Student: The target is a bacterial response regulatory domain-containing protein: MSQKILVVDDCRLTREITRDMLDEAGFEVVTAECALSANPLIEASPPPDLILMDVVLPDVSGDRKARRMKSREVSRTIPVVLISTKPRDELRRLARQSGADGFLQKPLSRSLLLEEINRLLSS

The starting nanobody, numbered sequentially along its chain, is: EVQLVESGGGLVQPGGSLTLSCAASGFTFRIPVMAWYRQAPGKKRELVAFIFEDGSTRYMDSVKGRFTISRDNAKNSVYLQMNSLRAEDTAVYYCAALVRGLSKDSWGQGTLVTVSS

Computed backbone of the complex, before any changes:
């Protein structure tokens, strides 16, 4: 049974590159284009095993969405990795402030992506 | 902001070859990823190939071995060499790019490729 990764990003090319990397590694991938459309996927049965969340989303910033998820019982335990083109130091700060479990700078490298996902799923 | 302009589309017979070009213009520092998509009549737009700044590439299965994506970083250009063309390759081909510092991908207006006897 493959683990399920939710990718939340309004950039189509990023979603498709990320899906390609994750499919090749054997993950099941679901996608959403904004924080709002991610909600039914986050609340699904079974929920995703991990979420890659873009910081810059059209409705609610990914770091604010992550903070909200960590405050709610239904989603608190799902690992969240923030992704962004922002400078690494700023992205680290946003992850720390939101309670996100990790962060990655875009464009995603396959090796760094898989290392971070495997780290969080093996905990 | 970045403008992408495709060129090189046209009518070609099955088995033929065609090279598509896409040039990015505007004030940009780096373009980490460039890609080609296509949309056949009545179909959804689909990814064909993408190429990273370092030259590494990925292709959809149906075009592997027939299409080659390449880029010229000095000219901010991406190319698609299409060989052994088939009727099912008929589509509008779109160039797309991820530009460092921008949160959304950039897209061209497309160039039509028709593969017909």
């Amino acid at each position: 049974m493959s683990q399920k990764i939710l990718v939340v990003d309004d950039c189509r090319l990023t979603r498709e590159i990320t899906r390609d990397m994750l499919d090749e590694a054997g993950f099941e991938v679901v996608t959403a284009e904004c924080a709002l459309s991610a909600n039914p996927l986050i609340e699904a049965s079974p929920p995703p095993d991990l979420i890659l969340m873009d910081v810059v989303l059209p409705d609610v910033s990914g770091d604010r969405k992550a903070r909200r998820m960590k405050s709610r019982e239904v989603s608190r335990t799902i690992p969240v990795v923030l992704i962004s083109t922002k400078p690494r130091d700023e992205l680290r700060r946003l992850a720390r402030q939101s309670g996100a479990d990790g962060f990655l700078q875009k464009p995603l490298s396959r090796s760094l992506l898989l290392e971070e996902i495997n780290r969080l799923l093996s905990s | 902001e970045v403008q992408l302009v495709e060129s090189g589309g046209g009518l070609v017979q099955p088995g033929g070859s065609l090279t598509l070009s896409c040039a990015a213009s505007g004030f940009t520092f780096r373009i980490p990823v460039m890609a080609w998509y296509r949309q056949a009549p009545g179909k959804k737009r689909e990814l064909v190939a993408f190429i990273f700044e370092d030259g590494s590439t990925r292709y959809m299965d149906s075009v592997k071995g027939r299409f080659t994506i390449s880029r010229d970083n000095a000219k901010n250009s991406v190319y698609l060499q299409m060989n052994s063309l088939r009727a099912e390759d008929t589509a509008v081909y779109y160039c797309a790019a991820l530009v460092r510092g921008l949160s959304k991908d950039s897209w061209g207006q497309g160039t039509l490729v028709t593969v017909s006897s």

All structures and binding effects here are computed predictions, not experimental measurements.

What happens with Phe50→Ser and Arg58→Lys in the binder's CDR2?

Tutor: The pair is predicted to be severely damaging. In the starting design, Phe50 rests against the target's helical Ile17 and Asp20, while Arg58 forms salt bridges with its Asp20 and Glu24. The variant has no reliable placement. Lysine keeps the charge but serine gives up the ring, so lost packing is a plausible cause. The starting design remains the baseline.

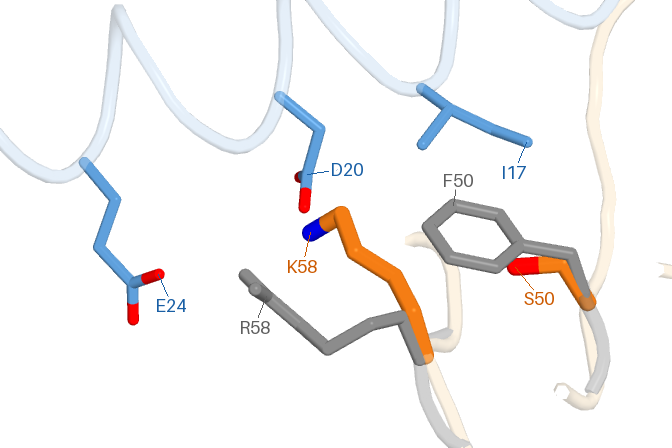
Phe50→Ser and Arg58→Lys are laid onto the baseline pose, with old side chains gray, new ones orange, and target Ile17, Asp20 and Glu24 blue. In every panel, a dashed line is a polar contact in that particular model; the text counts only contacts that most of the models share.

Student: What about Val33→Ile in CDR1 with Val99→Ile in CDR3?

Tutor: These are predicted to be very damaging and are dropped. Val33 touches target Ile17, whereas Val99 has no steady partner. Each gains only a methylene group, yet no convincing complex emerges, which the old contacts do not explain.

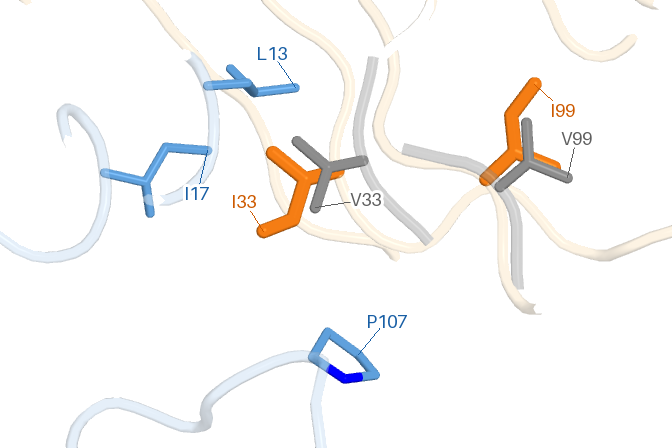
Val33→Ile and Val99→Ile appear with target Leu13, Ile17 and Pro107.

Student: And Glu53→Asp in CDR2 with Arg100→Pro in CDR3?

Tutor: A strongly damaging effect is predicted, so the baseline stays. Glu53 makes no lasting contact, and Arg100 only grazes target Lys106 and Pro107. The variant's position is uncertain; perhaps proline distorts CDR3.

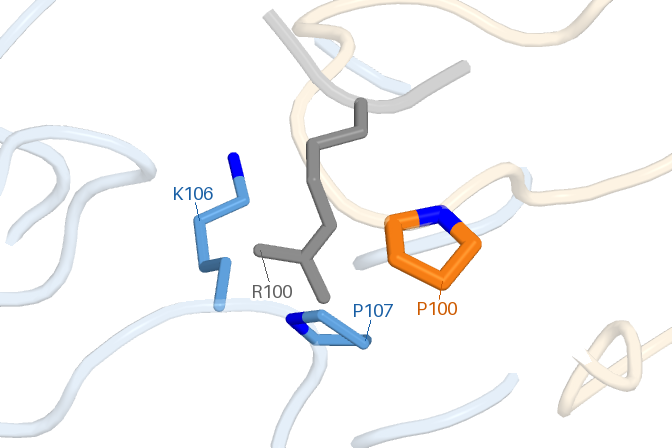
Arg100→Pro is shown with target Lys106 and Pro107.

Student: How does Ala35→Ser in CDR1 fare alongside Arg58→Ser?

Tutor: It is predicted to be highly damaging and is discarded. Ala35 sits against target Leu13, where a hydroxyl may be unwelcome, and serine at 58 cannot replace arginine's salt bridges. Either could explain why no dependable pose appears.

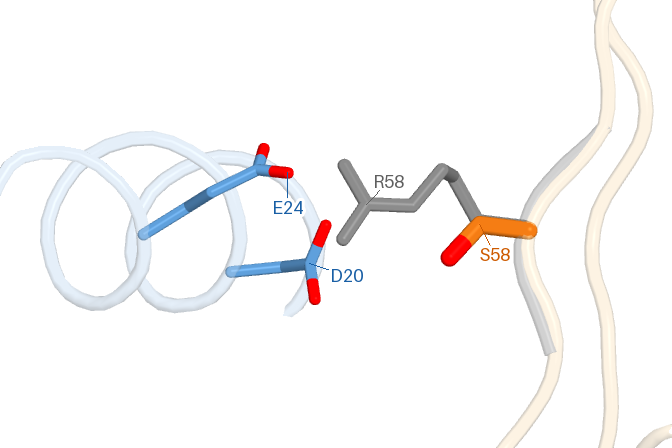
Arg58→Ser is overlaid on the baseline pose with target Asp20 and Glu24.

Student: What do Ser103→Asp and Asp105→Pro do in CDR3?

Tutor: Together they are predicted to be advantageous, and this design becomes the baseline. Ser103 lies against target Val56; Asp103 instead forms a salt bridge with target Lys106, although it approaches the like-charged Asp54. Pro105 keeps Asp105's contact with target Cys11 but gives up its packing against Leu13 and its hydrogen bonds to the Arg12 and Leu13 backbone.

The pose also shifts. Binder Val33 reaches target Leu13, framework Tyr37 hydrogen-bonds to that leucine's backbone, and framework Leu47 meets target Arg12. Binder Pro32, Tyr37 and Arg45 lose interactions with target Pro107, Glu16 and Arg12, respectively. The gain could come from the salt bridge, a stiffer loop or the new seating.

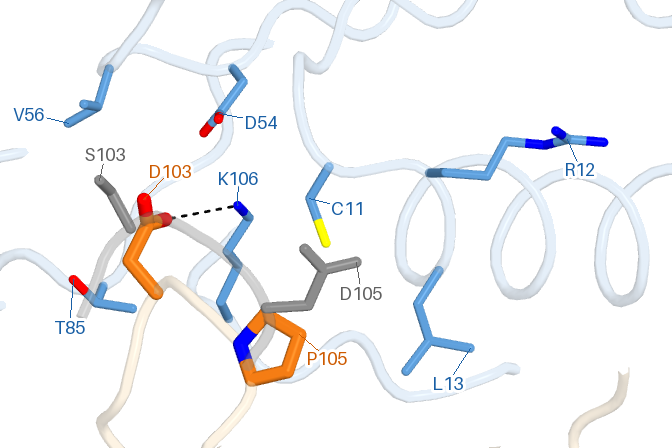
Ser103→Asp and Asp105→Pro appear with target Cys11, Arg12, Leu13, Asp54, Val56 and Lys106.

Student: From there, what follows from Arg100→Val and Asp103→Arg?

Tutor: The combination is predicted to be damaging and is not kept. Val100 settles against target Pro107, which arginine only brushes. Arg103 trades the bridge to target Lys106 for bridges to Asp10 and Asp54, and both touches Val56 and hydrogen-bonds to its backbone. That looks attractive, so these contacts do not explain the result. Elsewhere, packing is both gained and lost, with framework Met60 leaving target Glu16.

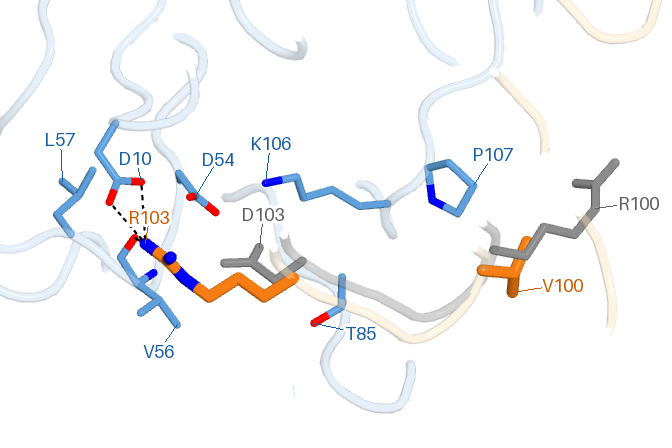
Arg100→Val and Asp103→Arg are drawn with target Asp10, Asp54, Val56, Lys106 and Pro107.

Student: What about Phe50→Lys with Asp103→Thr?

Tutor: That design is predicted to be severely damaging, leaving the baseline unchanged. Phe50 now covers target Leu13, Glu16 and Ile17, a largely nonpolar patch that probably suits lysine poorly. Threonine also cannot form the salt bridge to target Lys106. The new contacts cannot be assigned reliably.

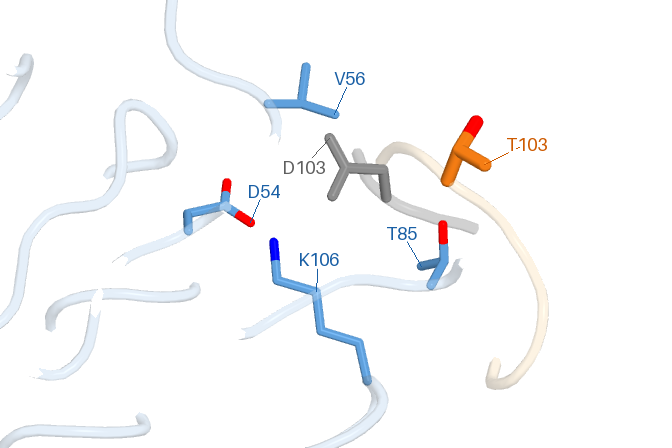
Asp103→Thr is laid onto the baseline pose with target Asp54, Val56, Thr85 and Lys106.

Student: And Phe52→Lys in CDR2 with Pro105→Val?

Tutor: These are predicted to be very damaging, and neither stays. Phe52 lies against target Ile17 and Asp20, and Pro105 against Cys11. Lysine might in principle pair with that aspartate, but no credible complex forms, suggesting that the ring or proline's rigidity matters more.

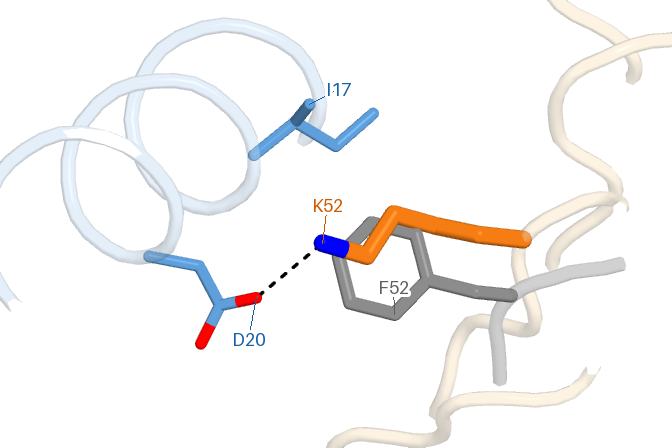
Phe52→Lys is shown with target Ile17 and Asp20.

Student: How does Val33→Ile do with Pro105→Glu?

Tutor: It is predicted to be damaging, so the baseline holds. Ile33 keeps target Ile17 but loses Leu13. Glu105 keeps target Cys11, and adds packing against Leu13 and a hydrogen bond to its backbone. Meanwhile binder Leu47, Phe52 and Met60 lose target Arg12, Asp20 and Glu16, respectively, which may outweigh that local gain.

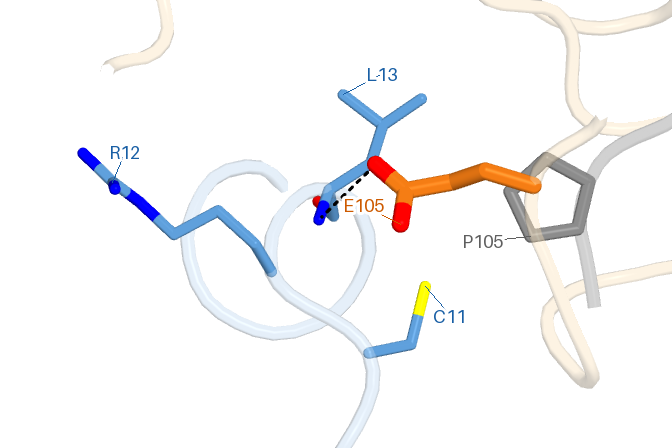
Pro105→Glu appears with target Cys11, Arg12 and Leu13.

Student: What comes of Phe52→Tyr, Arg58→Ile and Arg100→Lys?

Tutor: The trio is predicted to be strongly damaging and is set aside. The variant cannot be placed with confidence. Two substitutions are conservative, whereas isoleucine removes Arg58's salt bridge to target Asp20. That makes it a natural suspect, though tyrosine's hydroxyl could also disturb the fit near target Ile17.

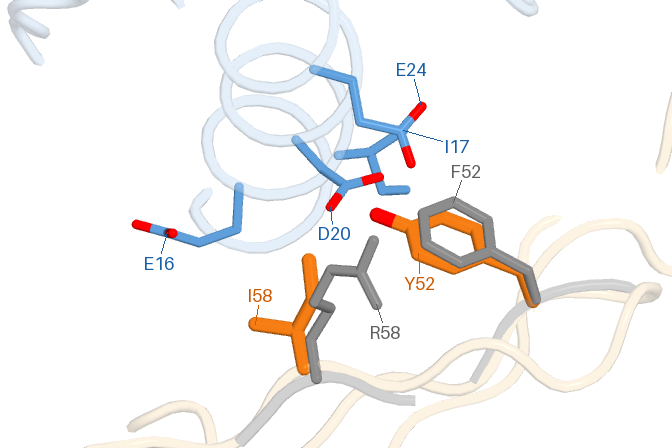
Phe52→Tyr and Arg58→Ile are overlaid on the baseline pose with target Glu16, Ile17, Asp20 and Glu24.

Student: Suppose Phe52→Tyr comes with Phe50→Leu instead?

Tutor: This too is predicted to be highly damaging, and both phenylalanines stay. Their rings span the target helix from Leu13 to Asp20. Even with Arg58 intact, the variant finds no clear binding mode, so shrinking one side chain or making the other more polar seems to spoil the fit.

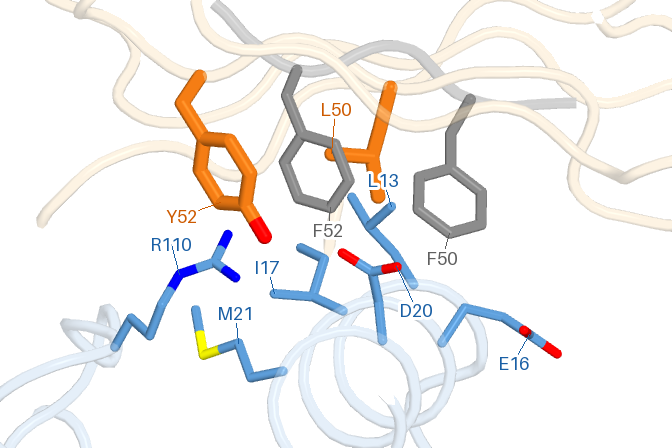
Phe50→Leu and Phe52→Tyr are drawn with target Leu13, Glu16, Ile17, Asp20, Met21 and Arg110.

Student: What about Arg100→Lys, Asp103→Glu and Pro105→Ala?

Tutor: They are predicted to be damaging and are not carried forward. Lys100 loses the faint touch on target Pro107. The longer Glu103 still bridges to target Lys106 and sits near Asp54, while adding packing against Val56 and Thr85 and hydrogen bonds to Ser84, Thr85 and Lys106. Ala105 meets target Leu13 in place of Cys11. However, binder Leu47 loses target Leu13, and binder Met60 loses target Glu16. Richer loop contacts may not compensate for poorer framework seating.

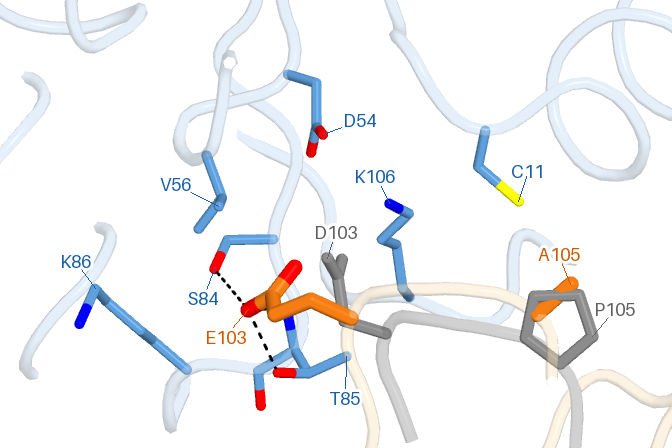
Asp103→Glu and Pro105→Ala appear with target Cys11, Asp54, Val56, Ser84, Thr85 and Lys106.

Student: And Arg58→Tyr with Pro105→Ile?

Tutor: A severely damaging result is predicted, so the baseline stands. Tyrosine has no positive charge for target Asp20, and isoleucine replaces a compact ring beside target Cys11 with a branched chain. Without a trustworthy pose, either remains a possible cause.

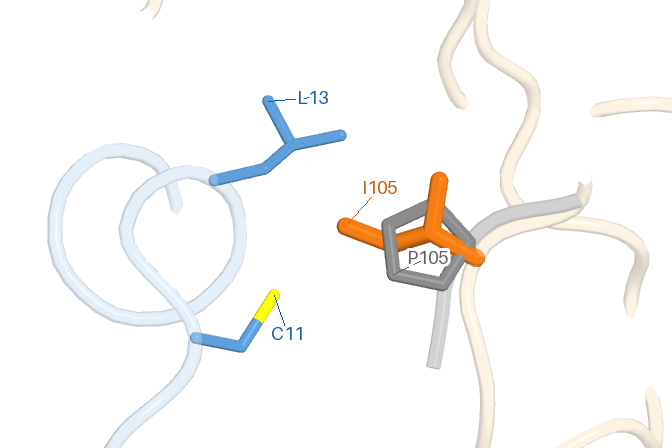
Pro105→Ile is laid onto the baseline pose with target Cys11 and Leu13.

Student: What happens with Val33→Ile, Thr57→Pro in CDR2 and Leu102→Arg in CDR3?

Tutor: This design is predicted to be strongly advantageous and becomes the baseline. The contacts hardly explain why. Ile33 touches target Leu13 and Ile17 as valine does, position 57 still has no steady partner, and Arg102 only skims target Thr85, like leucine. Binder Phe52 even loses target Ile17, and binder Arg58 nears the target's like-charged Arg110. Proline may stiffen CDR2, but no single substitution can take the credit, especially as Val33→Ile also occurs in two damaging designs.

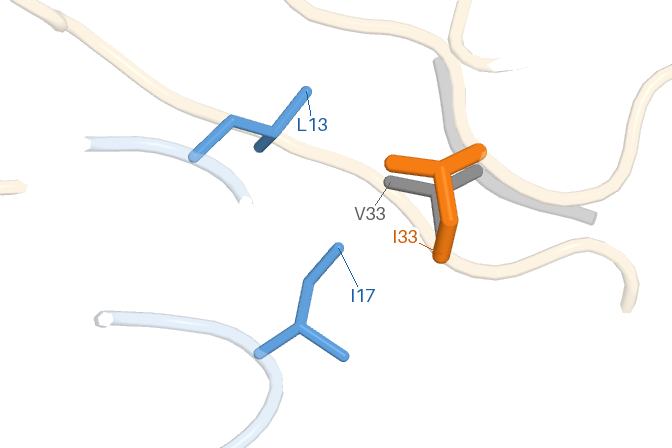
Val33→Ile is shown with target Leu13 and Ile17.

Student: How do Phe50→Leu and Arg102→Pro fare on that baseline?

Tutor: They are predicted to be very damaging and are dropped. No well-defined complex results. Leucine may cover target Leu13, Glu16 and Ile17 less well than the flat ring, and proline could bend CDR3 even though Arg102 scarcely reaches the target.

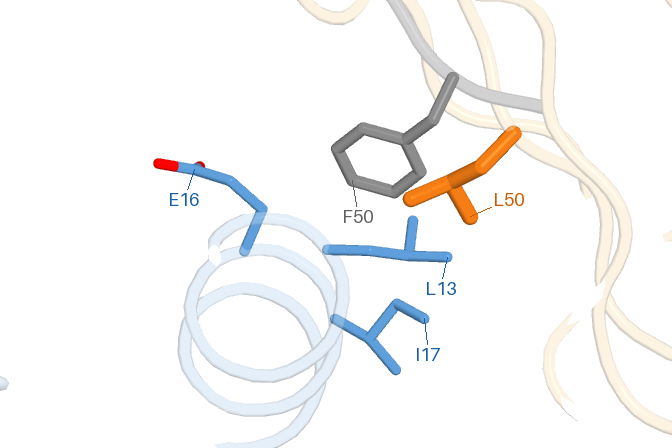
Phe50→Leu appears with target Leu13, Glu16 and Ile17.

Student: What about Ile33→Ala, Phe52→Glu and Arg58→Val?

Tutor: The set is predicted to be highly damaging, and none is kept. Alanine offers less surface to target Leu13 and Ile17. Phe52 and Arg58 both contact target Asp20, so their replacements would bring a negative charge near it while removing its positive partner. This is inference, since the variant's pose is unresolved.

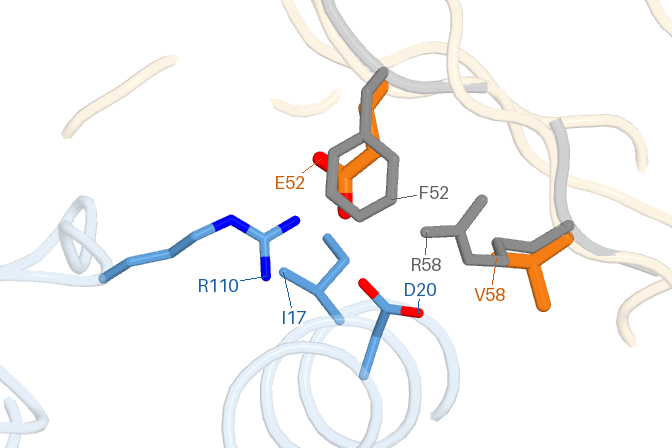
Phe52→Glu and Arg58→Val are overlaid on the baseline pose with target Ile17, Asp20 and Arg110.

Student: And Arg30→Ser with Pro32→Ser in CDR1?

Tutor: These are predicted to be advantageous, and both join the baseline. Neither position has a steady target contact before or after, and binder Ile33 loses target Leu13, so the contacts do not account for the gain. An indirect effect on loop shape or charge is possible.

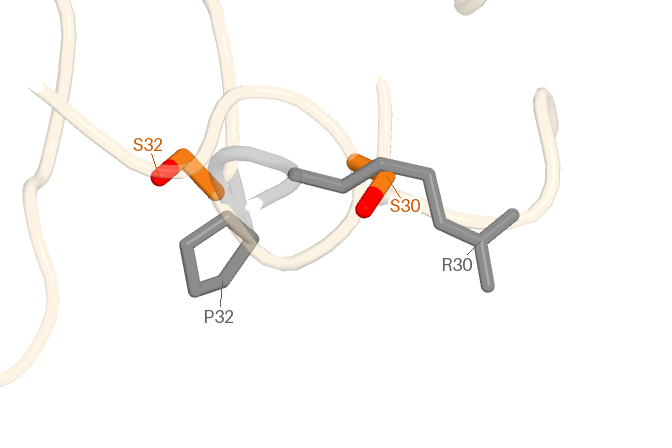
Arg30→Ser and Pro32→Ser are shown with no target residue close enough to draw.

Student: What do Phe50→Leu, Phe52→Leu and Pro105→Ala do?

Tutor: Their effect is predicted to be severely damaging, so the baseline is retained. Both rings facing the target helix go, along with the proline beside target Cys11. The replacements are all nonpolar, yet no reliable placement emerges, suggesting that shape matters as well as hydrophobicity.

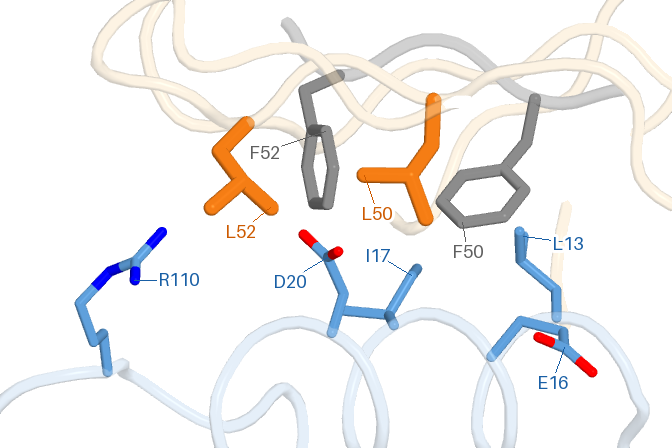
Phe50→Leu and Phe52→Leu are drawn with target Leu13, Glu16, Ile17, Asp20 and Arg110.

Student: How about Phe50→Asn with Arg100→His?

Tutor: That pair is predicted to be strongly damaging and is discarded. In the baseline, Phe50 covers target Leu13, Glu16 and Ile17, and Arg100 rests against target Pro107. The new contacts are uncertain, but a small polar amide is probably a poor substitute for the ring.

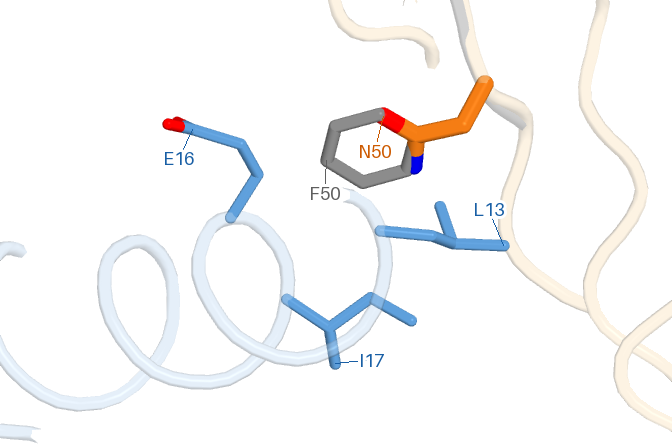
Phe50→Asn is laid onto the baseline pose with target Leu13, Glu16 and Ile17.

Student: Which design is best overall, and what does this target want?

Tutor: The best carries Arg30→Ser, Pro32→Ser, Val33→Ile, Thr57→Pro, Leu102→Arg, Ser103→Asp and Asp105→Pro. It is predicted to be far better than the start, with a confidently modelled interface. Its sequence is: EVQLVESGGGLVQPGGSLTLSCAASGFTFSISIMAWYRQAPGKKRELVAFIFEDGSPRYMDSVKGRFTISRDNAKNSVYLQMNSLRAEDTAVYYCAALVRGRDKPSWGQGTLVTVSS

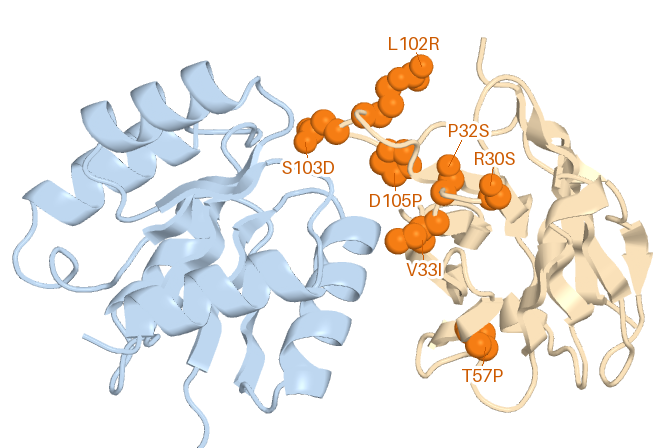
The final complex shows the target in pale blue and the binder in pale orange, with side chains that differ from the start as orange spheres.

Tutor: The predictions favor a closely fitted nonpolar surface over the target's helical Leu13 and Ile17, supplied by binder Phe50, Phe52, Ile33 and a small Ala35, with Arg58 alongside to pair with target Asp20. The framework contributes too: Tyr37 hydrogen-bonds to the backbone of target Leu13, while Leu47 and Met60 lie against target Glu16.

In CDR3, they favor Asp103 opposite target Lys106 together with Pro105 against target Cys11. Binder Lys104 bridges to target Asp10, and binder Arg100 rests on target Pro107. Positions with little or no contact also merit attention, since they feature in advantageous designs.

The predictions disfavor replacing Phe50, Phe52 or Arg58, even conservatively: every design that does so is strongly damaging, although none changes just one residue. They also caution against pursuing extra contacts at binder positions 103 and 105 when packing along the target helix is lost in exchange.